Engineer: One tyrosine on a strand of GntX, a bacterial DNA utilization protein, has two of our minibinder's phenylalanines resting against it. How does the rest of the interface form around it?
Target: MCPVCGRWLGRRIPCAACNEAEMGFSRGIYGFYYEGGLRDAVHAFKFQGRKDVGRRLARLAVDKVRPLRGAFDLIVPVPVSDRRLRERGFNQSYIISEEISAVTGGTIDHRALVKRGGTRDQFALSRRERRSNVRGAFRVRDRSSVEGKRILLVDDLFTTGYTASEAARTLKASGCAGITFFALARTP
Starting binder: DAFEDLVSYFLRDDVSVFLFEKPVGNDTEYIIELFEDDEDIREKIIEILERNGAKRYKISLSPYLQ

Modelled complex:
């Protein structure tokens, strides 16, 4: 039985609808599995400012998003903080979104989702609270820009899914029609 | 190809899933992680994979959700 909604499943696990509500998105699609030589390329893109490497990786993954043509209204890159944007000079998710837009024709709204400044009061954070540090990390800048939209949420790397889920839940709370998630790479 | 047909199926039938590819030597392994283990969905995924000649695949419940 689903422990959230009570739907009978023969087992005590969440059903698909409750799992989707927790994740915030219905589908996750990934360009690459993060290992071997790909790890070095993603590292160069993410940490060494190599936009050219990132665009090449995105172009190699572009066929994975081609079937989504016409299935979404808006591409929303996961934002970076203003501090990281100044330090790195670009948002990796935006670079990937540009290559997706080139193939699908989708419109990018890089301002739809905003990362909140600062963390919660650091003096109050416990070891348990560090795992939940992403809660409240995002807000929607303008609800009307996302309401009713089918969204392709884009990030560079998927690890535990907490950041992606928090971003997706924030968009869902603003009334978007649905979310498909894409990341350039997924870690083991 | 198998990936495109799977994405099209998941969109058409509103299937909640994670989907990705993993290289294994000269071949591709398709990883499908379902939000709910449904026999009909699993059978349809296998049909799509096999008619596209996919040799390696794993279908499981999402590890995040267990």
């Amino acid at each position: 039985m689903c422990p959230v909604c009570g739907r009978w499943l023969g087992r005590r696990i969440p059903c698909a609808a409750c799992n989707e509500a927790e994740m915030g998105f219905s589908r996750g699609i990934y360009g690459f599995y993060y290992e071997g030589g790909l790890r070095d390329a993603v590292h160069a893109f993410k940490f060494q400012g190599r936009k050219d490497v990132g665009r090449r990786l995105a172009r190699l993954a572009v066929d994975k998003v081609r079937p989504l043509r016409g299935a979404f209204d808006l591409i929303v890159p996961v934002p970076v903080s203003d501090r990281r944007l100044r330090e790195r000079g670009f948002n990796q998710s935006y670079i990937i979104s540009e290559e997706i837009s080139a193939v699908t024709g989708g419109t990018i709204d890089h301002r739809a989702l905003v990362k909140r400044g600062g963390t919660r009061d650091q003096f109050a954070l416990s070891r348990r609270e560090r795992r939940s540090n992403v809660r409240g990390a995002f807000r929607v800048r303008d609800r009307s820009s996302v309401e009713g939209k089918r969204i392709l949420l884009v990030d560079d790397l998927f690890t535990t899914g907490y950041t992606a889920s928090e971003a997706a839940r924030t968009l869902k709370a603003s009334g978007c029609a649905g979310i498909t998630f894409f990341a350039l790479a997924r870690t083991p | 190809d198998a990936f495109e047909d799977l994405v099209s199926y998941f969109l058409r039938d509103d299937v909640s899933v994670f989907l990705f590819e993993k290289p294994v030597g000269n071949d591709t392994e398709y990883i499908i992680e379902l939000f709910e283990d449904d026999e009909d969905i699993r059978e349809k995924i296998i049909e799509i994979l096999e008619r596209n000649g996919a040799k390696r695949y794993k279908i499981s419940l999402s590890p995040y959700l267990q």

Analyst: That is target Tyr30. The binder's first strand pairs with target residues 26 to 30, its first helix covers target Ile29, Pro67 and Leu68, and its loops reach target Met23. Every structure and binding outcome here is a prediction, with nothing measured.

Engineer: What happens with the binder mutations Phe18Leu, Phe20Tyr and Tyr64Phe?

Analyst: The variant is predicted to diminish binding. In the starting binder, Phe18 lies against target Met23, Phe25, Gly28 and Tyr30, Phe20 against target Tyr30, Tyr33 and Arg186, and Tyr64 grazes target Met23 and Thr160. Shrinking one ring and adding a hydroxyl to another might disturb that packing, but the variant has no reliable pose to check.

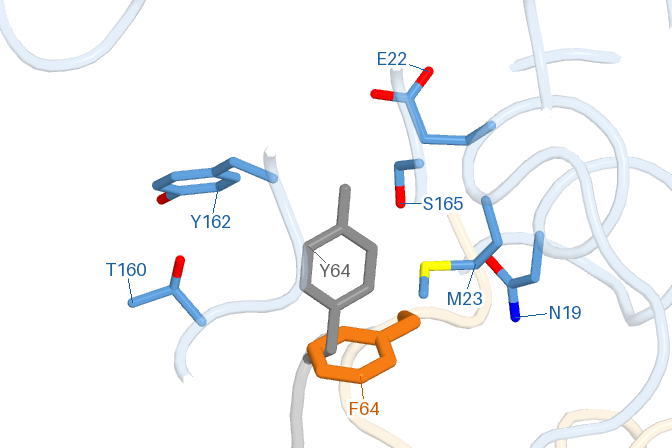
Tyr64Phe overlaid on the earlier pose near target Met23, Thr160 and Tyr162, with the old side chain gray, the new one orange and target residues blue. Dashes in these pictures mark polar contacts in a single prediction; the discussion ignores those that don't recur across predictions.

Engineer: And Ser16Leu with Val17Asp?

Analyst: That pair is predicted to be harmful. Binder Ser16 hydrogen bonds to target Glu20, which a leucine side chain cannot do. Binder Val17 pairs its backbone with target Ser26 and Gly28, and aspartate is a poor strand former. Either could explain why the binder no longer settles into a clear position.

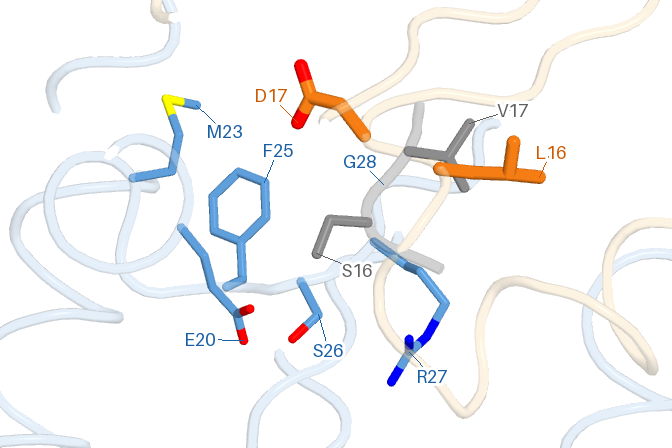
Val17Asp and Ser16Leu overlaid on the earlier pose beside target Glu20, Ser26 and Gly28.

Engineer: How about Asp14Glu, Lys22Ala and Tyr64His?

Analyst: Together they are predicted to diminish binding, so the starting design stays. Binder Asp14 forms a salt bridge with target Arg27, and glutamate keeps the charge but alters its reach. Alanine lacks the long chain that binder Lys22 lays against target Tyr33, while histidine shrinks the ring at 64. The new contacts are uncertain, and the three effects cannot be separated.

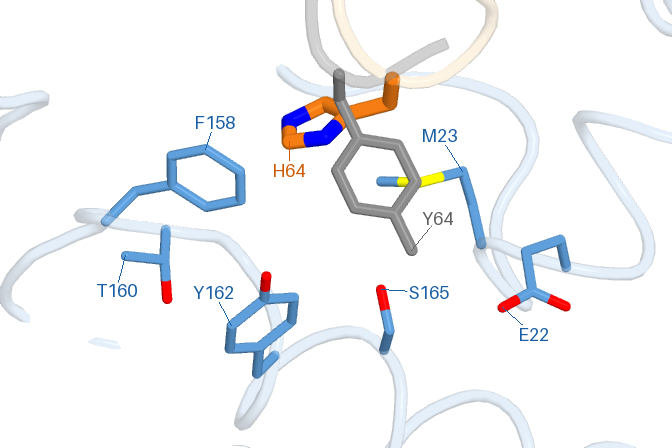
Tyr64His overlaid on the earlier pose near target Met23, Phe158 and Thr160.

Engineer: What does Phe18Leu do alongside Glu43Arg?

Analyst: This variant is predicted to boost binding greatly, and it becomes the best design so far. Binder Leu18 keeps the contact with target Met23 but gives up Phe25, Gly28 and Tyr30. Position 43, on the binder's second helix, has no lasting target contact with either charge. The contacts do not explain the gain, and neither mutation can claim it alone.

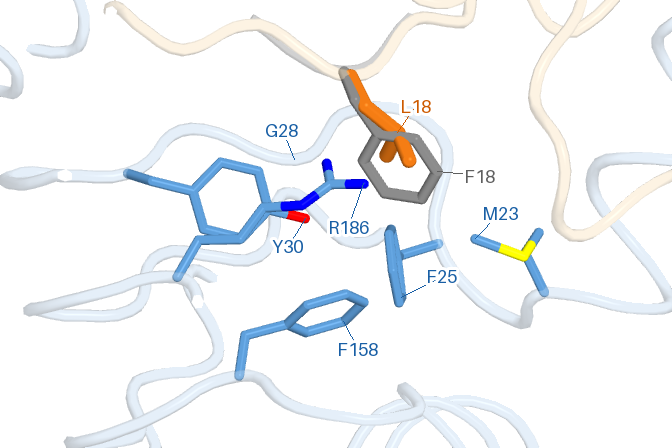
Phe18Leu among target Met23, Phe25, Gly28 and Tyr30.

Engineer: From there, what about Asp14Arg, Ser16Ile and Glu36Trp?

Analyst: They are predicted to be very harmful. Arginine at binder position 14 would face target Arg27, plausibly turning attraction into repulsion. Binder Ser16 now only brushes target Glu20 and Ser26, but binder Glu36 sits against target Ala16 and hydrogen bonds to its backbone. Tryptophan could crowd that spot, though no dependable pose emerges.

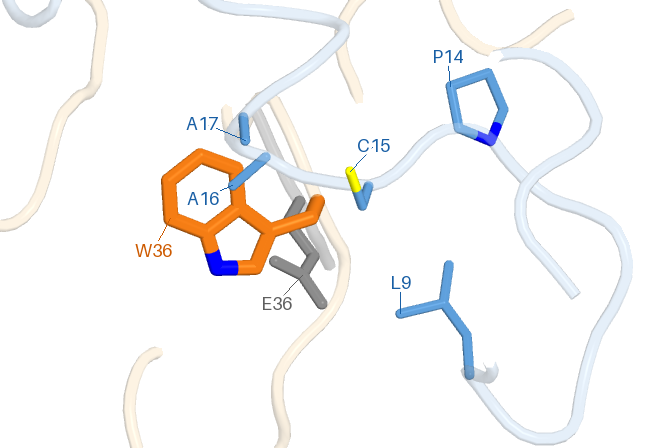
Glu36Trp overlaid on the earlier pose near target Pro14, Cys15 and Ala16.

Engineer: And Leu18His with Asp40Glu?

Analyst: The pair is predicted to diminish binding sharply. A polar ring replaces the binder leucine that touches target Met23, while Asp40, on the binder's second helix, has no regular target contact to lose. That points toward position 18, but the variant's placement is too uncertain to confirm it.

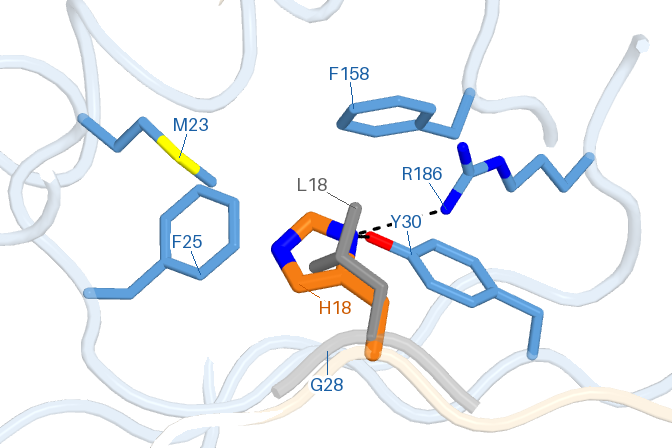
Leu18His with target Met23, Phe25 and Tyr30.

Engineer: What comes of Ser16Tyr, Val17Asp and Phe20Ala?

Analyst: This combination is predicted to be very harmful. Alanine removes the binder ring that covers target Tyr30, Tyr33 and Arg186, and tyrosine adds bulk near target Glu20 and Ser26. Aspartate again enters the pairing strand, and again there is no trustworthy pose. It may weaken the strand, although both variants carrying it have other mutations.

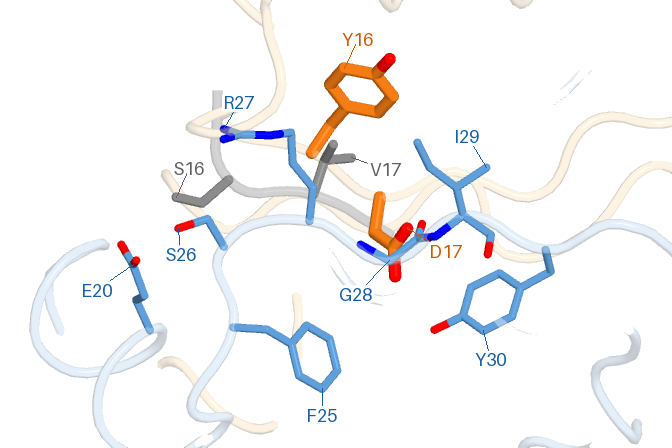
Val17Asp and Ser16Tyr overlaid on the earlier pose along target Ser26, Arg27 and Gly28.

Engineer: How do Leu11Glu, Phe20Arg and Glu36Lys fare?

Analyst: They are predicted to diminish binding heavily. Leu11, on the binder's first helix, rests against target Arg27, Leu68 and Ala71, a partly greasy patch that may resist a buried charge. Arginine at binder position 20 would bring positive charge toward target Arg186, and lysine reverses the charge beside target Ala16. Without a settled pose, these remain inferences.

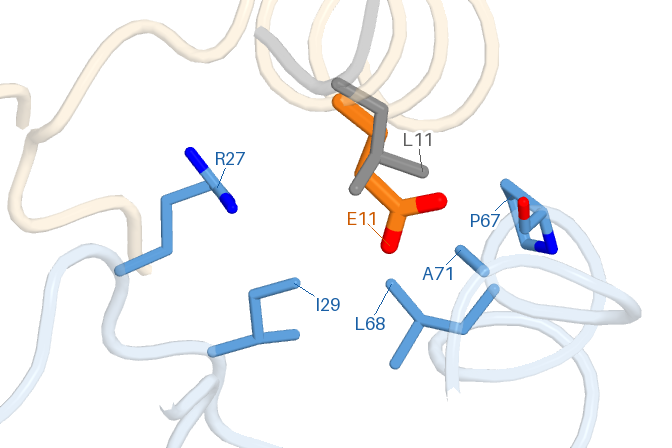
Leu11Glu overlaid on the earlier pose near target Arg27, Leu68 and Ala71.

Engineer: What about Leu18His by itself?

Analyst: Alone, it is predicted to be very harmful. Binder Leu18 offers a nonpolar contact to target Met23, and with histidine the model finds no convincing placement. This isolates the mutation, so Asp40Glu is not needed to explain the earlier loss. In these surroundings, the polar ring may be unable to satisfy its hydrogen bonding groups.

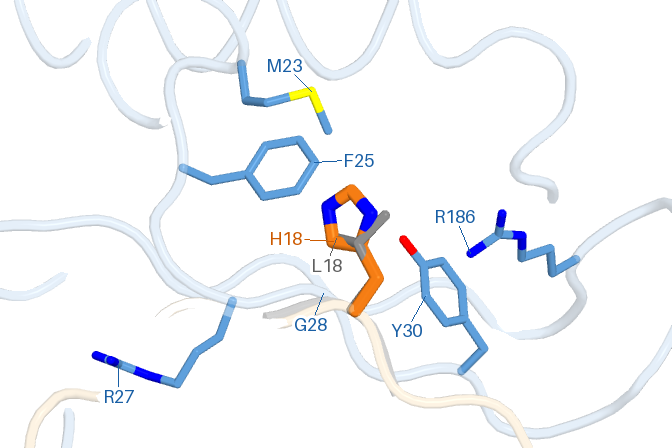
Leu18His overlaid on the earlier pose near target Met23, Phe25 and Tyr30.

Engineer: And Leu11Tyr, Lys22Met and Tyr64Gln?

Analyst: The three are predicted to diminish binding severely, leaving the Leu18, Arg43 design in place. There, binder Tyr64 lies against target Met23, Phe158 and Thr160 and hydrogen bonds to the backbone of target Thr159. Glutamine may not reproduce that fit, tyrosine at 11 may be too large beside target Leu68, and methionine removes the charge next to target Tyr33. No clear pose distinguishes these possibilities.

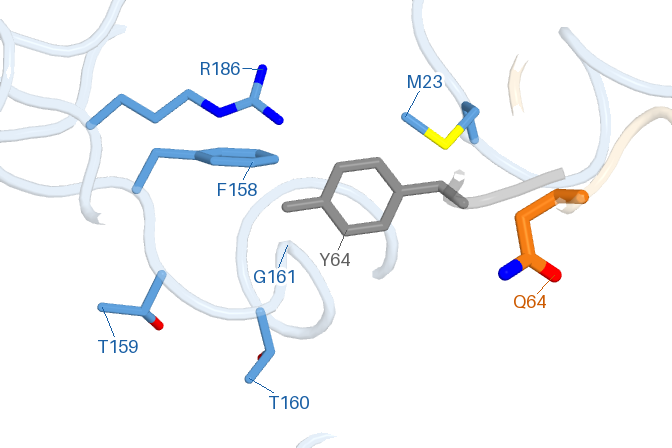
Tyr64Gln overlaid on the earlier pose near target Met23, Phe158, Thr159 and Thr160.

Engineer: What happens with Leu18His, Glu50Lys and Tyr64Ser?

Analyst: This variant is predicted to be helpful, and all three mutations carry forward. Binder His18 trades the Met23 contact for packing against target Phe25 and Tyr30, with a hydrogen bond to Tyr30. Binder Ser64 drops the tyrosine's contacts and just grazes target Glu22. Its neighbor Leu65 leaves target Asn19 and gains target Glu22, Gly161 and Tyr162. Position 50, on the binder's second helix, makes no consistent contact before or after.

Since histidine alone has the opposite effect, its value depends on the accompanying mutations. Leu18 and Tyr64 both touch target Met23, so a small serine may let histidine and the binder's tail settle differently. A contribution from Lys50 cannot be excluded.

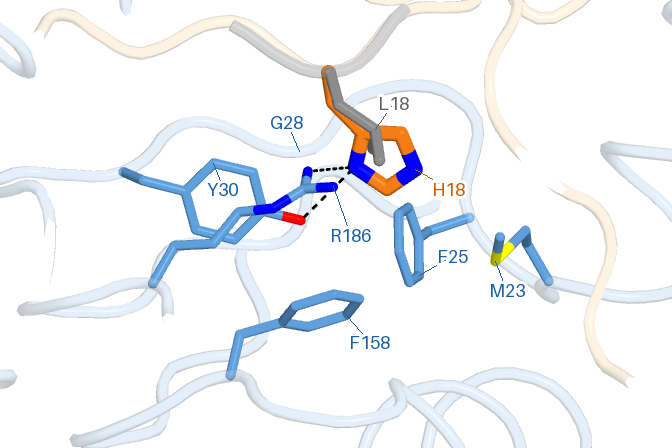
Leu18His beside target Phe25, Tyr30 and Arg186.

Engineer: On that background, what about Phe3Tyr, His18Leu and Leu65Tyr?

Analyst: They are predicted to be very harmful. Leucine gives up the side-chain hydrogen bond to target Tyr30, and binder Phe3 acquires a hydroxyl where it meets target Ile29 and Lys64. Tyrosine might not fit where binder Leu65 nestles among target Glu22, Met23, Gly161 and Tyr162. The pose is unresolved, and Leu18 serves well in an earlier design, so the reversal cannot simply take the blame.

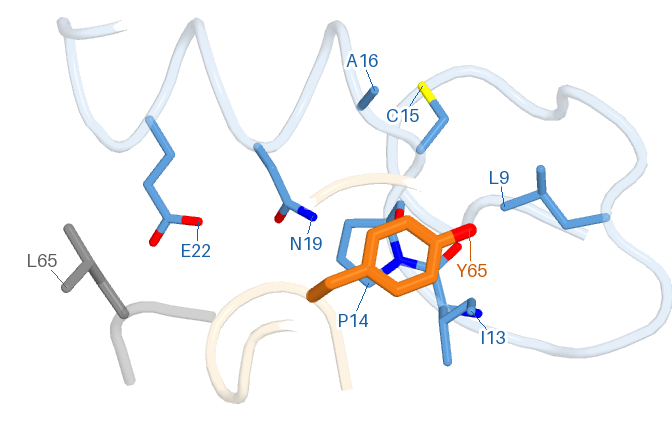
Leu65Tyr overlaid on the earlier pose near target Ala16, Asn19 and Glu22.

Engineer: And Phe35Ala, Leu61Glu and Leu65Ile?

Analyst: This set is predicted to diminish binding greatly, with no credible pose. Binder Phe35 spreads over target Ala16, Asn19, Glu20 and Met23, a surface alanine cannot cover. Leu61, on the binder's third strand, hardly reaches target Ile13, though a charge there might disturb the binder's fold. Isoleucine at 65 branches nearer the backbone and could fit differently against target Met23 and Tyr162.

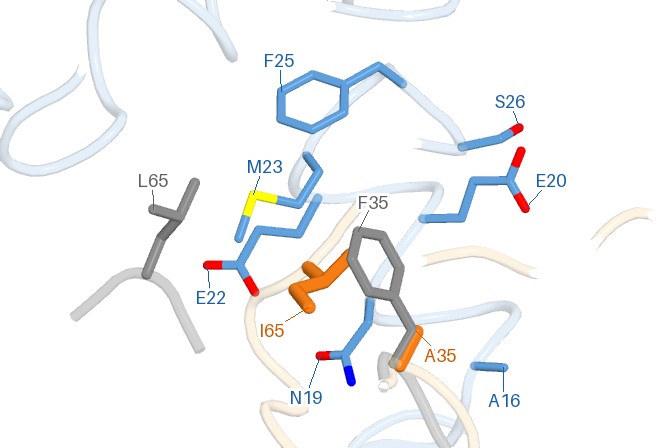
Leu65Ile and Phe35Ala overlaid on the earlier pose near target Asn19, Glu20, Glu22 and Met23.

Engineer: What does Asp1Ser do?

Analyst: It is predicted to boost binding, giving a new best design so far. Neither residue at the binder's tip holds a contact with the target. Elsewhere, binder Glu4 gains contact with target Asp63, and binder Phe35 with target Ser26. Removing a charge at the start of the first helix may shift it a little, but any effect appears indirect.

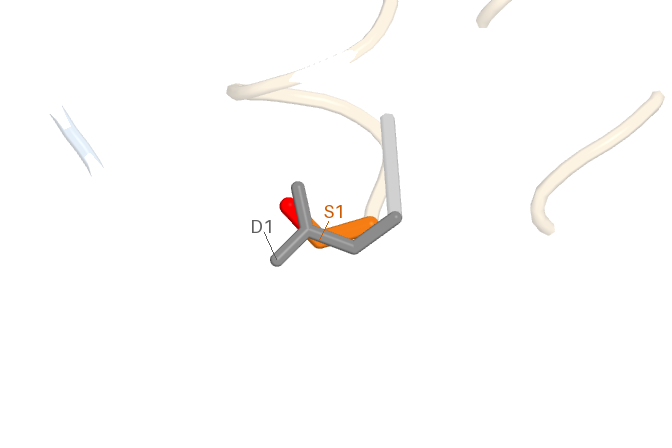
Asp1Ser, with no target residue close enough to be drawn.

Engineer: How about Asp5Glu, Val17Ala and Asp37Asn?

Analyst: The variant is predicted to be helpful, and its mutations are kept. Binder Ala17 retains valine's backbone hydrogen bonds to target Ser26 and Gly28, so the pairing does not require a branched side chain. Binder positions 5, in the first helix, and 37, in a loop, have no stable target contacts either way. The contacts leave this gain unexplained.

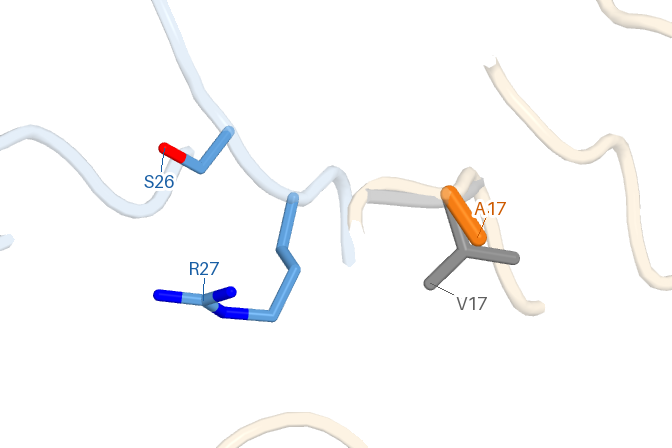
Val17Ala beside target Ser26 and Arg27.

Engineer: Which design comes out best overall, and what does this target want?

Analyst: That last variant, which has a confidently modelled interface and is predicted to bind far better than the start. It carries Asp1Ser, Asp5Glu, Val17Ala, Phe18His, Asp37Asn, Glu43Arg, Glu50Lys and Tyr64Ser.
Final binder: SAFEELVSYFLRDDVSAHLFEKPVGNDTEYIIELFENDEDIRRKIIEILKRNGAKRYKISLSPSLQ

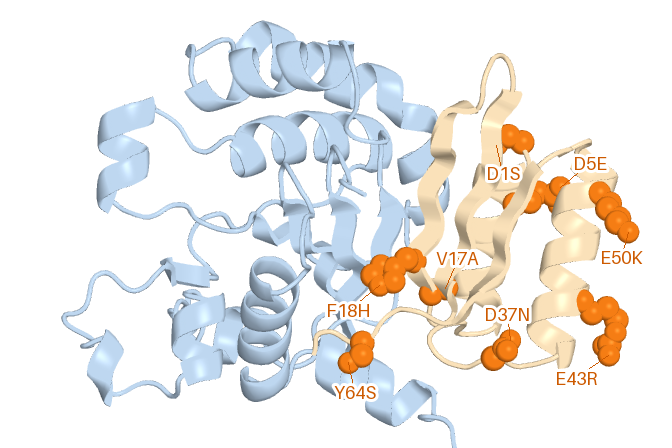
The final complex, with the target pale blue, the binder pale orange and the side chains that differ from the start as orange spheres.

Analyst: The predictions favor a binder strand whose positions 17 and 19 pair with target Ser26, Gly28 and Tyr30, with alanine or valine at 17. Nonpolar binder side chains cover the surrounding surface: Phe3, Val7 and Leu11 over the target's Ile29 and Leu68 patch, Phe20 on target Tyr30 and Tyr33, and Phe35 and Leu65 around target Met23. Acidic binder residues Glu4, Asp14, Glu21 and Glu33 meet target Arg66, Arg27, Lys64 and Arg186, respectively.

Position 18 depends on its context. Leucine is favored in a design with Tyr64 and Arg43, while histidine, which finally hydrogen bonds to target Tyr30 and Arg186, is favored only with Ser64 and Lys50 present. The predictions also lean against aspartate at 17, positive charge at 14, charge at 11 or 20, and stripping the rings from 20 or 35, though each of those warnings comes from variants with several mutations.